# Shaping an antibody against the ribonuclease P protein of Alistipes

A phenylalanine projecting from a helix was the most distinctive residue of this site on the Alistipes ribonuclease P protein component. Around it lay hydrophobic side chains, a stretch of sheet and many arginines and lysines, as befits a protein that partners RNA.

Target sequence: MSQIEPATLPKSERLHSLAAVRRLFTDGDSGFVYPFRYNVFIESSTSPSVEVLFSVPKRNHKRANKRNLLRRRTKEAYRLNKSTLSAAAQAKGVSVDISFVYSTKEVLPYKTIANAVSKILAEIALRA

The starting design was an antibody Fv: VH: QVQLQQWGAGLLKPSETLSLTCAVYGGSFNWFYYSWIRQPPGKGLEWIGEIEYTGNTQYNPSLKSRVTISVDTSKNQFSLKLSSVTAADTAVYYCARIRAGPFSILIDNWGQGTLVTVSS VL: DVVMTQSPLSLPVTPGEPASISCRSSQSLVDDVGYNQLDWYLQKPGQSPQLLIYLALLRLSGVPDRFSGSGSGTDFTLKISRVEAEDVGVYYCMQSEEAPLTFGQGTKVEIK

Here is the predicted structure of the unmutated complex.
């Protein structure tokens, strides 16, 4: 019942989503706050928003349950700390796309993940 | 432009240790994975393993007992050692840089390749 | 290990004609967020491999638009709409969904 994020994309939405990936990859800024590599793309918008994606590469964590745990911890940290960035995006009239890529083989505790997510969001809010 | 240049001995006897080094020029060393990939003559590509710039490794299970990949961040270099070689290890060895993007990993640069021949 | 199977293994072509290369994986390459972790490489004669297509569909910057990728799940295709002499070489698909990273056997494209 409680599914945090759908894992599927229809073909037409994949082309739209792949355009966003291309923009993050080619035009976005990159950063690193252990354990995350992150990418951010900011653009002016009449409907300001923040969209986020969380990736836990299978090559580093073969077991799906560990990837789901890490993704769930990251999503929860984002949910509890997103207000500053959301407010900044609204005030400045921008849309923000962010990717978080979990980049260690260690299964880190929530507190470590949350501290990193909070720092990343604060850094992005200052740039926005 | 990022360039990977590799070097090391190209002729070995059985039981010796293969040792290759790769240096990264013209771009950032940090924030990437570095890999070794080999290609036996006339055959396809085999991933040997990778190392993150921080030192974390992952190896192909087929080679894991014999392979060590290392990084020297002060020199922007990484290396391959493959112990106890046999004729089956004769191949062109490539170093490579792996970029991890928001939704993908991709090998964005390859070294020039080094033919390593293990005599019988 | 994820097995990658290409067909054909040899593809002689006439310049100006289309070419199509198939790649099948032994399991789905769709990741947890819905993207296909399938790339295409070209190894020209005497050269190192070079990336053409990533995420099954996206051309790397600088790759001509005559190259296109398609497919999802376990079935993928690389198409060249009009083969040119510079397109000869061996084409490889590679999966990055699971370690070890694995390649197809290669498809040798040559001018006949």
């Amino acid at each position: 019942m409680s599914q945090i994020e759908p894992a599927t994309l229809p073909k037409s939405e994949r082309l739209h989503s792949l355009a966003a990936v291309r923009r993050l990859f080619t035009d976005g800024d990159s950063g690193f706050v252990y354990p995350f590599r992150y990418n951010v793309f900011i653009e002016s918008s009449t409907s300001p928003s923040v969209e986020v994606l969380f990736s836990v590469p299978k090559r580093n964590h073969k077991r799906a349950n560990k990837r789901n745990l890490l993704r769930r911890r990251t999503k929860e940290a984002y949910r509890l700390n997103k207000s500053t960035l959301s407010a900044a995006a609204q005030a400045k009239g921008v849309s923000v796309d962010i990717s978080f890529v979990y980049s260690t083989k260690e299964v880190l505790p929530y507190k470590t993940i949350a501290n990193a997510v909070s720092k990343i969001l604060a850094e992005i809010a200052l740039r926005a | 432009q990022v360039q990977l240049q590799q070097w090391g001995a190209g002729l070995l006897k059985p039981s010796e240790t293969l040792s290759l080094t790769c240096a990264v020029y013209g771009g950032s060393f940090n924030w990437f994975y570095y890999s070794w990939i080999r290609q036996p003559p006339g055959k396809g590509l085999e991933w040997i393993g990778e190392i993150e710039y921080t030192g974390n490794t992952q190896y192909n299970p087929s080679l894991k007992s014999r392979v060590t990949i290392s990084v020297d961040t002060s020199k922007n270099q990484f290396s391959l050692k493959l112990s106890s070689v046999t004729a089956a290890d004769t191949a062109v060895y490539y170093c490579a840089r792996i970029r991890a993007g928001p939704f993908s990993i991709l090998i964005d640069n390859w070294g020039q390749g080094t033919l390593v021949t293990v005599s019988s | 290990d994820v097995v990658m199977t290409q067909s054909p293994l040899s593809l002689p072509v006439t310049p100006g004609e289309p070419a199509s290369i198939s790649c099948r994986s032994s399991q789905s390459l769709v990741d947890d967020v819905g993207y296909n972790q399938l790339d295409w490489y070209l190894q020209k004669p005497g050269q190192s491999p070079q990336l053409l297509i990533y995420l099954a569909l996206l051309r790397l910057s600088g790759v001509p638009d005559r190259f296109s990728g398609s497919g999802s799940g376990t079935d993928f295709t690389l198409k060249i709409s009009r083969v040119e002499a510079e397109d000869v070489g061996v084409y490889y698909c590679m999966q990055s969904e699971e370690a070890p990273l694995t390649f197809g056997q290669g498809t040798k494209v040559e001018i006949k």

Every structure and outcome described here, and so every conclusion about binding, came from computational prediction rather than measurement. Residues are numbered sequentially along each chain, not by an antibody convention.

In the starting model, that phenylalanine, target Phe25, was surrounded by heavy-chain Arg99, Pro102 and Leu106 and light-chain Tyr54. Acidic residues on both antibody chains formed salt bridges with target Arg37, Lys58, Arg59, Arg67 and Arg71. Each trial made one change to the incumbent, the best design up to that point.

## Trial 1

Changing light-chain Leu55 to Asn, in CDR-L2, gave a poorer predicted binder. The leucine had only grazed target Val21, yet the variant could not be placed reliably on the target. A polar amide may suit this hydrophobic neighborhood less well, though so faint a contact explains little.

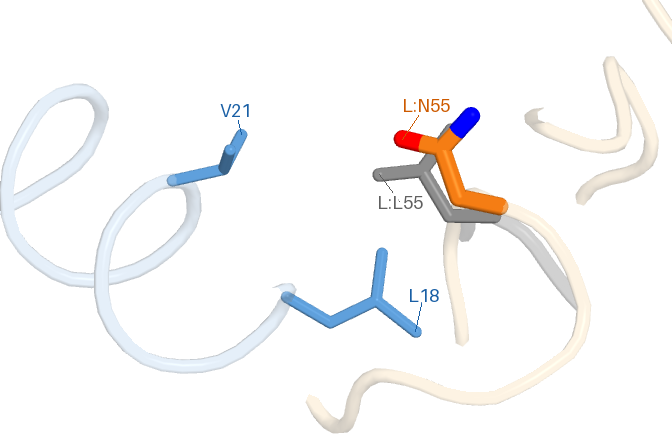
Light-chain Leu55 to Asn, with the old side chain in gray, the new one in orange, and target Leu18 and Val21 in blue. Dashes in these pictures mark polar contacts in a single prediction; the text goes by what most predictions agree on, which may be fewer bonds.

## Trial 2

Heavy-chain Pro102 to Phe, in CDR-H3, was disfavored by the calculation. The proline had rested against target Leu24 and Phe25, and no dependable binding arrangement emerged for the variant. Proline is compact and restricts the backbone, so phenylalanine may have crowded the site or loosened the loop.

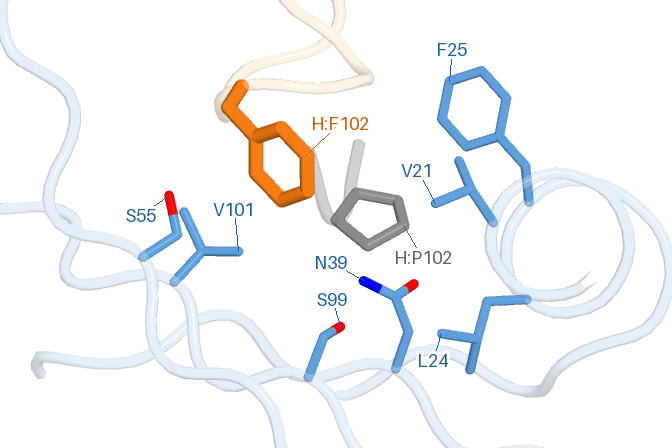
Heavy-chain Pro102 to Phe, with the variant laid onto the earlier pose, near target Val21, Leu24 and Phe25.

## Trial 3

Light-chain Gly34 to Val, in CDR-L1, left predicted binding about the same, and glycine stayed. Its backbone had hydrogen-bonded to target Arg14, whereas valine found no lasting contact. That bond apparently contributed little.

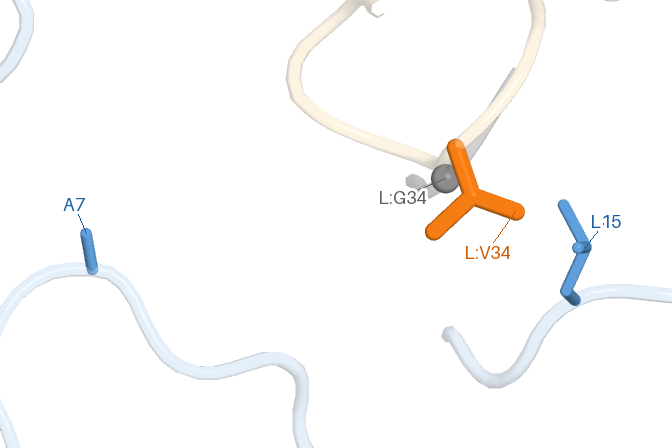
Light-chain Gly34 to Val, shown with target Ala7 and Leu15.

## Trial 4

With heavy-chain Trp31 to Ile, in CDR-H1, the modelled interface improved, and the variant became the incumbent. Tryptophan had lain against target Phe32. Isoleucine instead met target Ser30 and made a backbone hydrogen bond to target Arg37, while light-chain Leu58 gained contact with target Arg22. The smaller side chain may have let the loop settle closer to the sheet, bringing its main chain into play.

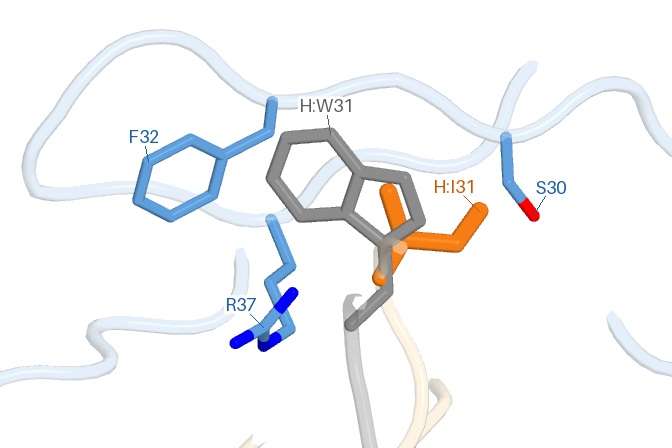
Heavy-chain Trp31 to Ile, beside target Ser30, Phe32 and Arg37.

## Trial 5

Light-chain Val33 to Asp, in CDR-L1, was predicted to strengthen binding and was carried forward. Valine had packed against target Leu53, while aspartate only brushed target Arg71. A negative charge may suit this basic region even without a salt bridge.

Shifts elsewhere could also have mattered. Heavy-chain Ile31 reached target Gly31, heavy-chain Pro102 reached target Val21, and the heavy-chain Phe32 backbone hydrogen-bonded to target Arg37. Light-chain Tyr35 and Leu57 lost their packing against target Val21 and Leu18, respectively.

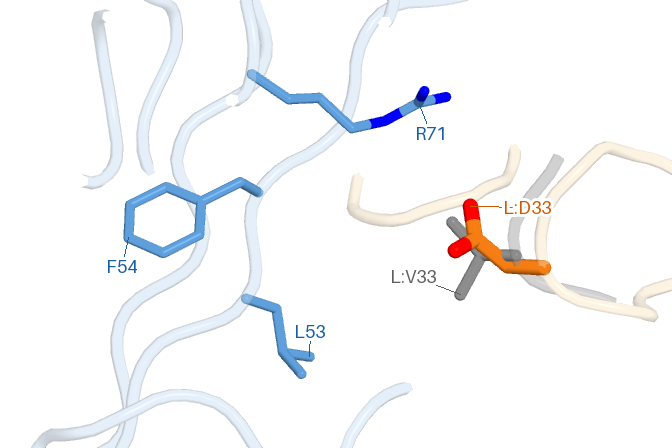
Light-chain Val33 to Asp, with target Leu53, Phe54 and Arg71.

## Trial 6

Light-chain Leu58 to Asp, in CDR-L2, produced a much poorer predicted binder. In the incumbent, leucine lay in light contact with target Leu18 and Arg22. Aspartate pressed against that arginine and formed a salt bridge, but an attractive pair need not be a net gain. Stripping water from a carboxylate beside a hydrophobic patch may have cost more than the bridge returned.

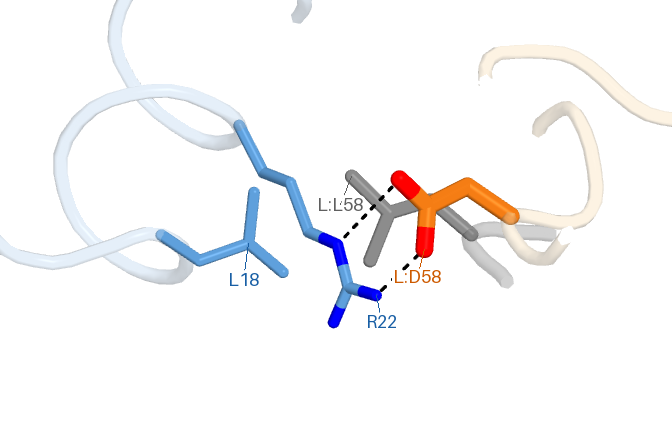
Light-chain Leu58 to Asp, beside target Leu18 and Arg22.

## Trial 7

Light-chain Leu58 to Gln was strongly disfavored by the calculation. Leucine's glancing contacts with target Leu18 and Arg22 gave way to a complex too uncertain to interpret. Because glutamine is neutral, charge alone could not explain this position's sensitivity, and lost hydrophobic surface seemed a likelier common cause.

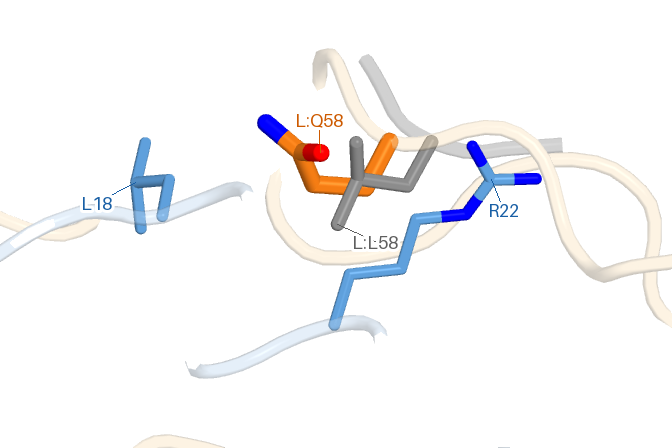
Light-chain Leu58 to Gln, beside target Leu18 and Arg22.

## Trial 8

Light-chain Ser96 to Leu, in CDR-L3, made no appreciable difference to the prediction and was not kept. Both residues scarcely reached target Arg59, so the added hydrophobic bulk probably had nothing to cover.

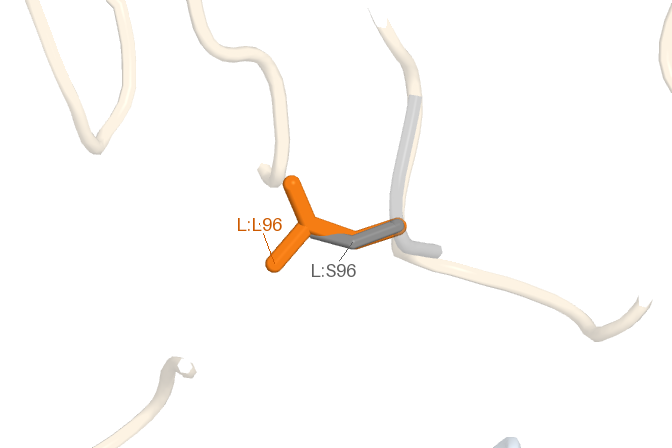
Light-chain Ser96 to Leu, with no target residue close enough to be drawn.

## Trial 9

After light-chain Leu58 to Thr, the modelled interface deteriorated sharply. Leucine had skimmed target Leu18 and Arg22, but the threonine variant had no trustworthy placement. Aspartate, glutamine and threonine are all more polar than leucine, which may have shielded the edge of the helix or supported its own loop. Its sparse contacts did not account for such large losses.

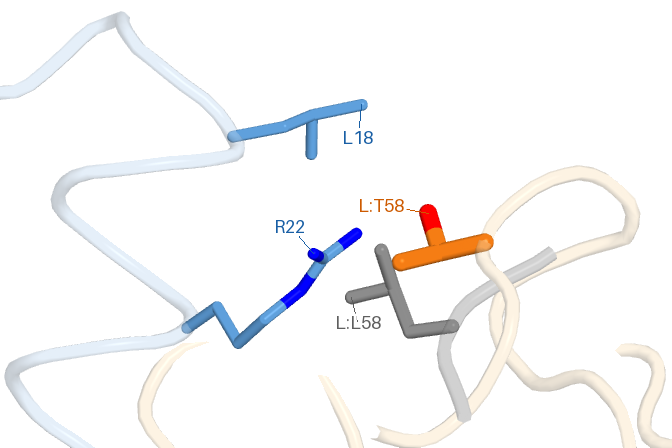
Light-chain Leu58 to Thr, beside target Leu18 and Arg22.

## Trial 10

Light-chain Glu97 to Leu, in CDR-L3, was favored by the calculation and joined the incumbent. Glutamate had leaned on target Lys58 without forming a salt bridge, a role filled by neighboring light-chain Glu98. Leucine kept the contact and added a backbone-to-backbone hydrogen bond with target Arg59. Lysine has a long hydrocarbon stem, which plausibly suited a nonpolar partner.

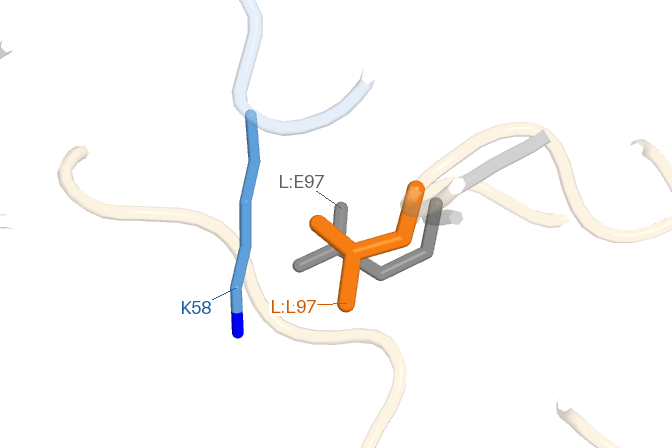
Light-chain Glu97 to Leu, next to target Lys58.

## Trial 11

Light-chain Leu57 to Val, in CDR-L2, came out about level with the incumbent, which was retained. Either side chain made only marginal contact with target Leu18, suggesting that this peripheral position could tolerate a shorter hydrophobic group.

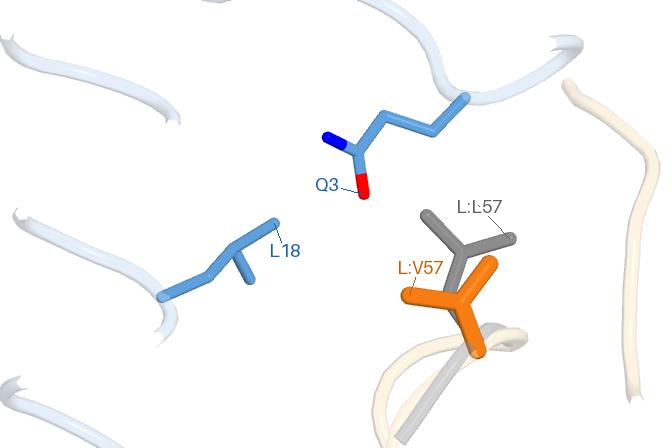
Light-chain Leu57 to Val, with the old binder laid onto the new pose, near target Gln3 and Leu18.

## Trial 12

Heavy-chain Gly101 to Ser, in CDR-H3, was predicted to weaken binding. Glycine had sat just within reach of target Phe25, Asn39 and Val101, and serine packed against the phenylalanine. Heavy-chain Tyr33 gained contacts with target Asn60 and Ser103, as did heavy-chain Thr54 with target Tyr34. However, heavy-chain Ile31 lost target Ser30, and heavy-chain Phe103 lost target Ser55. The loop may have relied on glycine's small size or backbone freedom to seat itself.

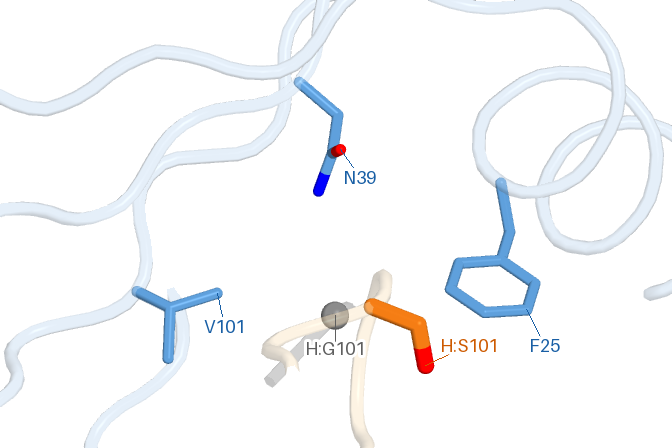
Heavy-chain Gly101 to Ser, among target Phe25, Asn39 and Val101.

## Trial 13

Heavy-chain Pro102 to Ile yielded a far poorer predicted binder. Proline by then nestled among target Val21, Leu24, Phe25, Leu53 and Ser99, and isoleucine kept most of these, exchanging Leu53 for Asn39. Nearby, though, heavy-chain Arg99 lost its hydrogen bonds to target Ser30 and the Phe25 backbone. Heavy-chain Ile31 shifted from target Ser30 to Phe32, and heavy-chain Glu52 met target Thr104. Hydrophobicity alone seemed unable to replace proline's shape.

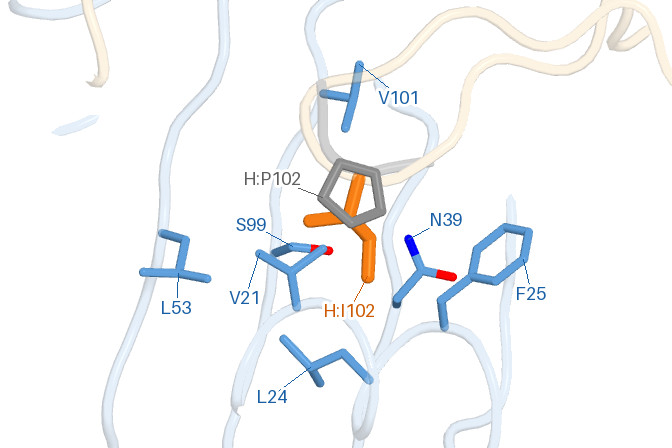
Heavy-chain Pro102 to Ile, among target Val21, Leu24, Phe25, Asn39, Leu53 and Ser99.

## Trial 14

With heavy-chain Pro102 to His, the modelled interface deteriorated greatly. Proline's close packing was reduced to faint contacts with target Phe25, Asn39, Ser99 and Val101. Light-chain Leu58 drew away from target Arg22, although heavy-chain Ile31 gained target Phe32. Aromatic, aliphatic and polar replacements had now all been disfavored, pointing to a need for proline's compact, rigid ring.

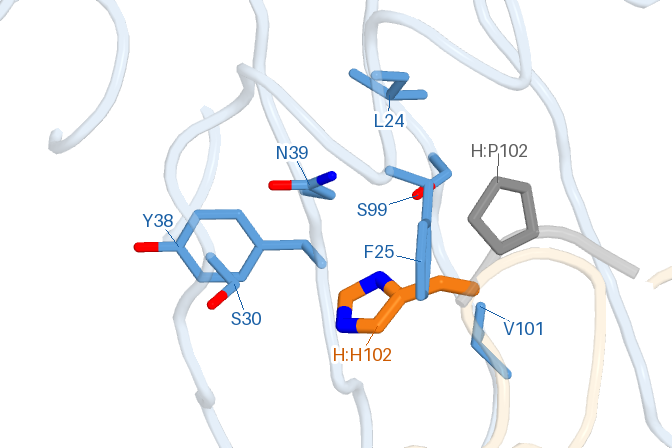
Heavy-chain Pro102 to His, among target Leu24, Phe25, Asn39, Ser99 and Val101.

## Trial 15

Heavy-chain Ile105 to Leu, in CDR-H3, made a better predicted binder, which became the incumbent. Isoleucine had contacted target Arg59, and leucine reached target Pro57 as well. The two are isomers, so moving the branch farther from the backbone probably improved the fit. Heavy-chain Tyr33 and Asn56 also gained hydrogen bonds to target Asn60 and Thr104, respectively, and heavy-chain Thr54 settled against target Tyr34.

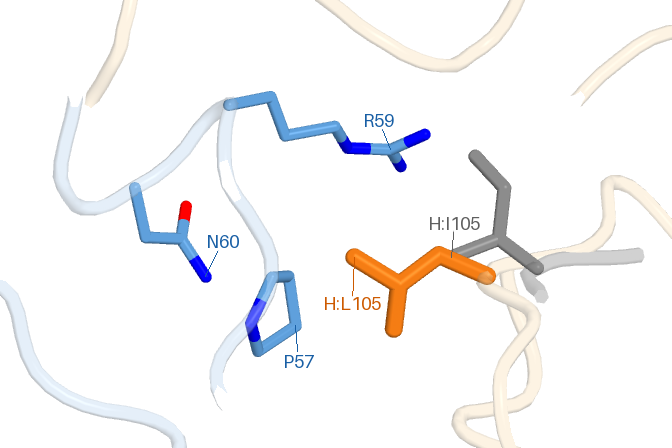
Heavy-chain Ile105 to Leu, beside target Pro57, Arg59 and Asn60.

## Trial 16

Heavy-chain Leu106 to Asp, in CDR-H3, was disfavored by the calculation. Leucine had covered part of target Phe25, which aspartate hardly reached, and heavy-chain Arg99 lost its hydrogen bond to target Asn39. New packing of heavy-chain Ile31 with target Phe32 and light-chain Asp32 with target Arg71 evidently did not compensate. A short, charged group was probably a poor partner for the aromatic ring.

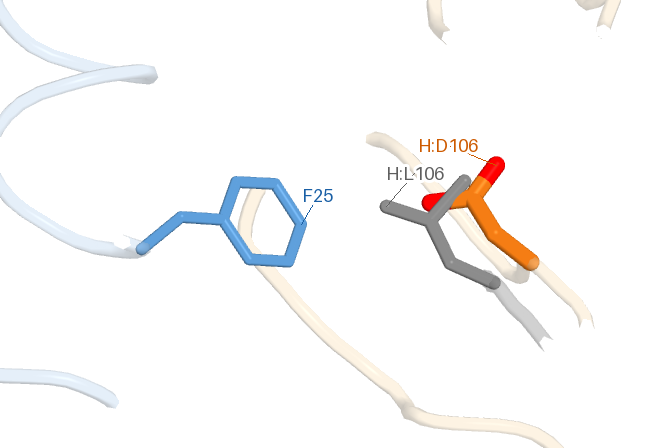
Heavy-chain Leu106 to Asp, next to target Phe25.

## Trial 17

Light-chain Leu60 to Ala, in CDR-L2, left predicted binding essentially unchanged and was not adopted. Leucine had touched target Phe25, whereas alanine had no consistent partner. Meanwhile, heavy-chain Ser104 packed against that ring and heavy-chain Arg99 hydrogen-bonded to the target Leu24 backbone, perhaps offsetting the loss.

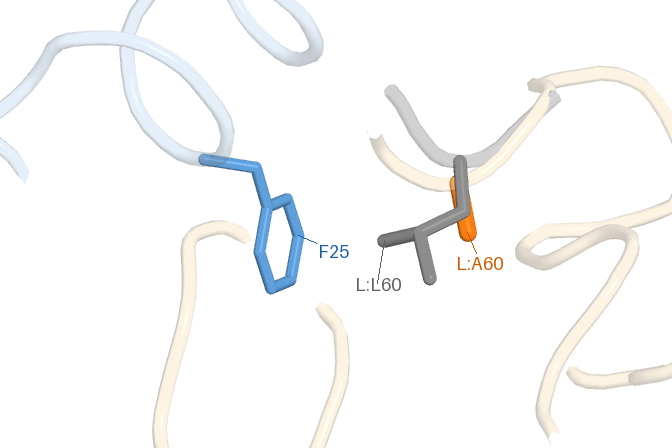
Light-chain Leu60 to Ala, next to target Phe25.

## The final design

The best design overall was the incumbent from trial 15, a far better predicted binder than the start, with a confidently modelled interface. It carried heavy-chain Trp31 to Ile and Ile105 to Leu, together with light-chain Val33 to Asp and Glu97 to Leu.

Final sequence: VH: QVQLQQWGAGLLKPSETLSLTCAVYGGSFNIFYYSWIRQPPGKGLEWIGEIEYTGNTQYNPSLKSRVTISVDTSKNQFSLKLSSVTAADTAVYYCARIRAGPFSLLIDNWGQGTLVTVSS VL: DVVMTQSPLSLPVTPGEPASISCRSSQSLVDDDGYNQLDWYLQKPGQSPQLLIYLALLRLSGVPDRFSGSGSGTDFTLKISRVEAEDVGVYYCMQSLEAPLTFGQGTKVEIK

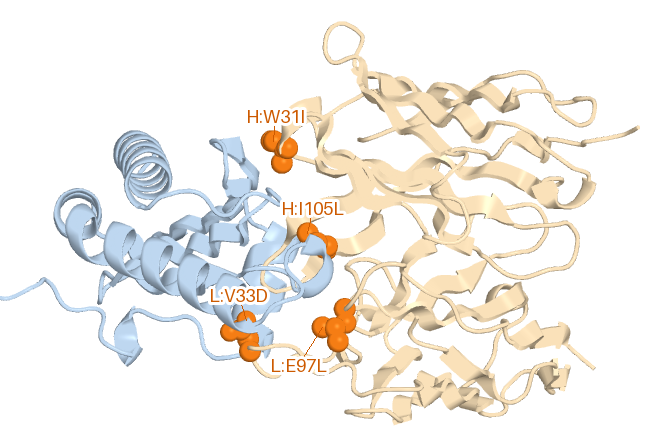
The final complex, with the target in pale blue, the binder in pale orange and side chains that differ from the start as orange spheres.

## What this target wants from a binder

The predictions favored a close hydrophobic fit around target Phe25. Heavy-chain Pro102 and Leu106 and light-chain Tyr54 met the ring, while heavy-chain Phe103 covered target Val21 and Leu53. In the heavy chain, the preferred residues were glycine at 101, rigid proline at 102 and nonpolar leucine at 106, with isoleucine preferred to tryptophan at 31, against the sheet. Light-chain position 58 favored leucine despite its modest contacts.

At the basic surface, the favored design mixed charge with packing. Heavy-chain Glu50 and Glu52 paired with target Arg59 and Arg37, light-chain Asp32 with target Arg67 and Arg71, and light-chain Glu98 with target Lys58, although no trial tested these bridges. The calculation preferred another acid at light-chain 33, but leucines at light-chain 97 and heavy-chain 105, alongside target Lys58 and Arg59.

The predictions argued against enlarging heavy-chain Gly101 or Pro102, putting an acid at heavy-chain 106, or making light-chain 58 polar, even where a salt bridge was on offer.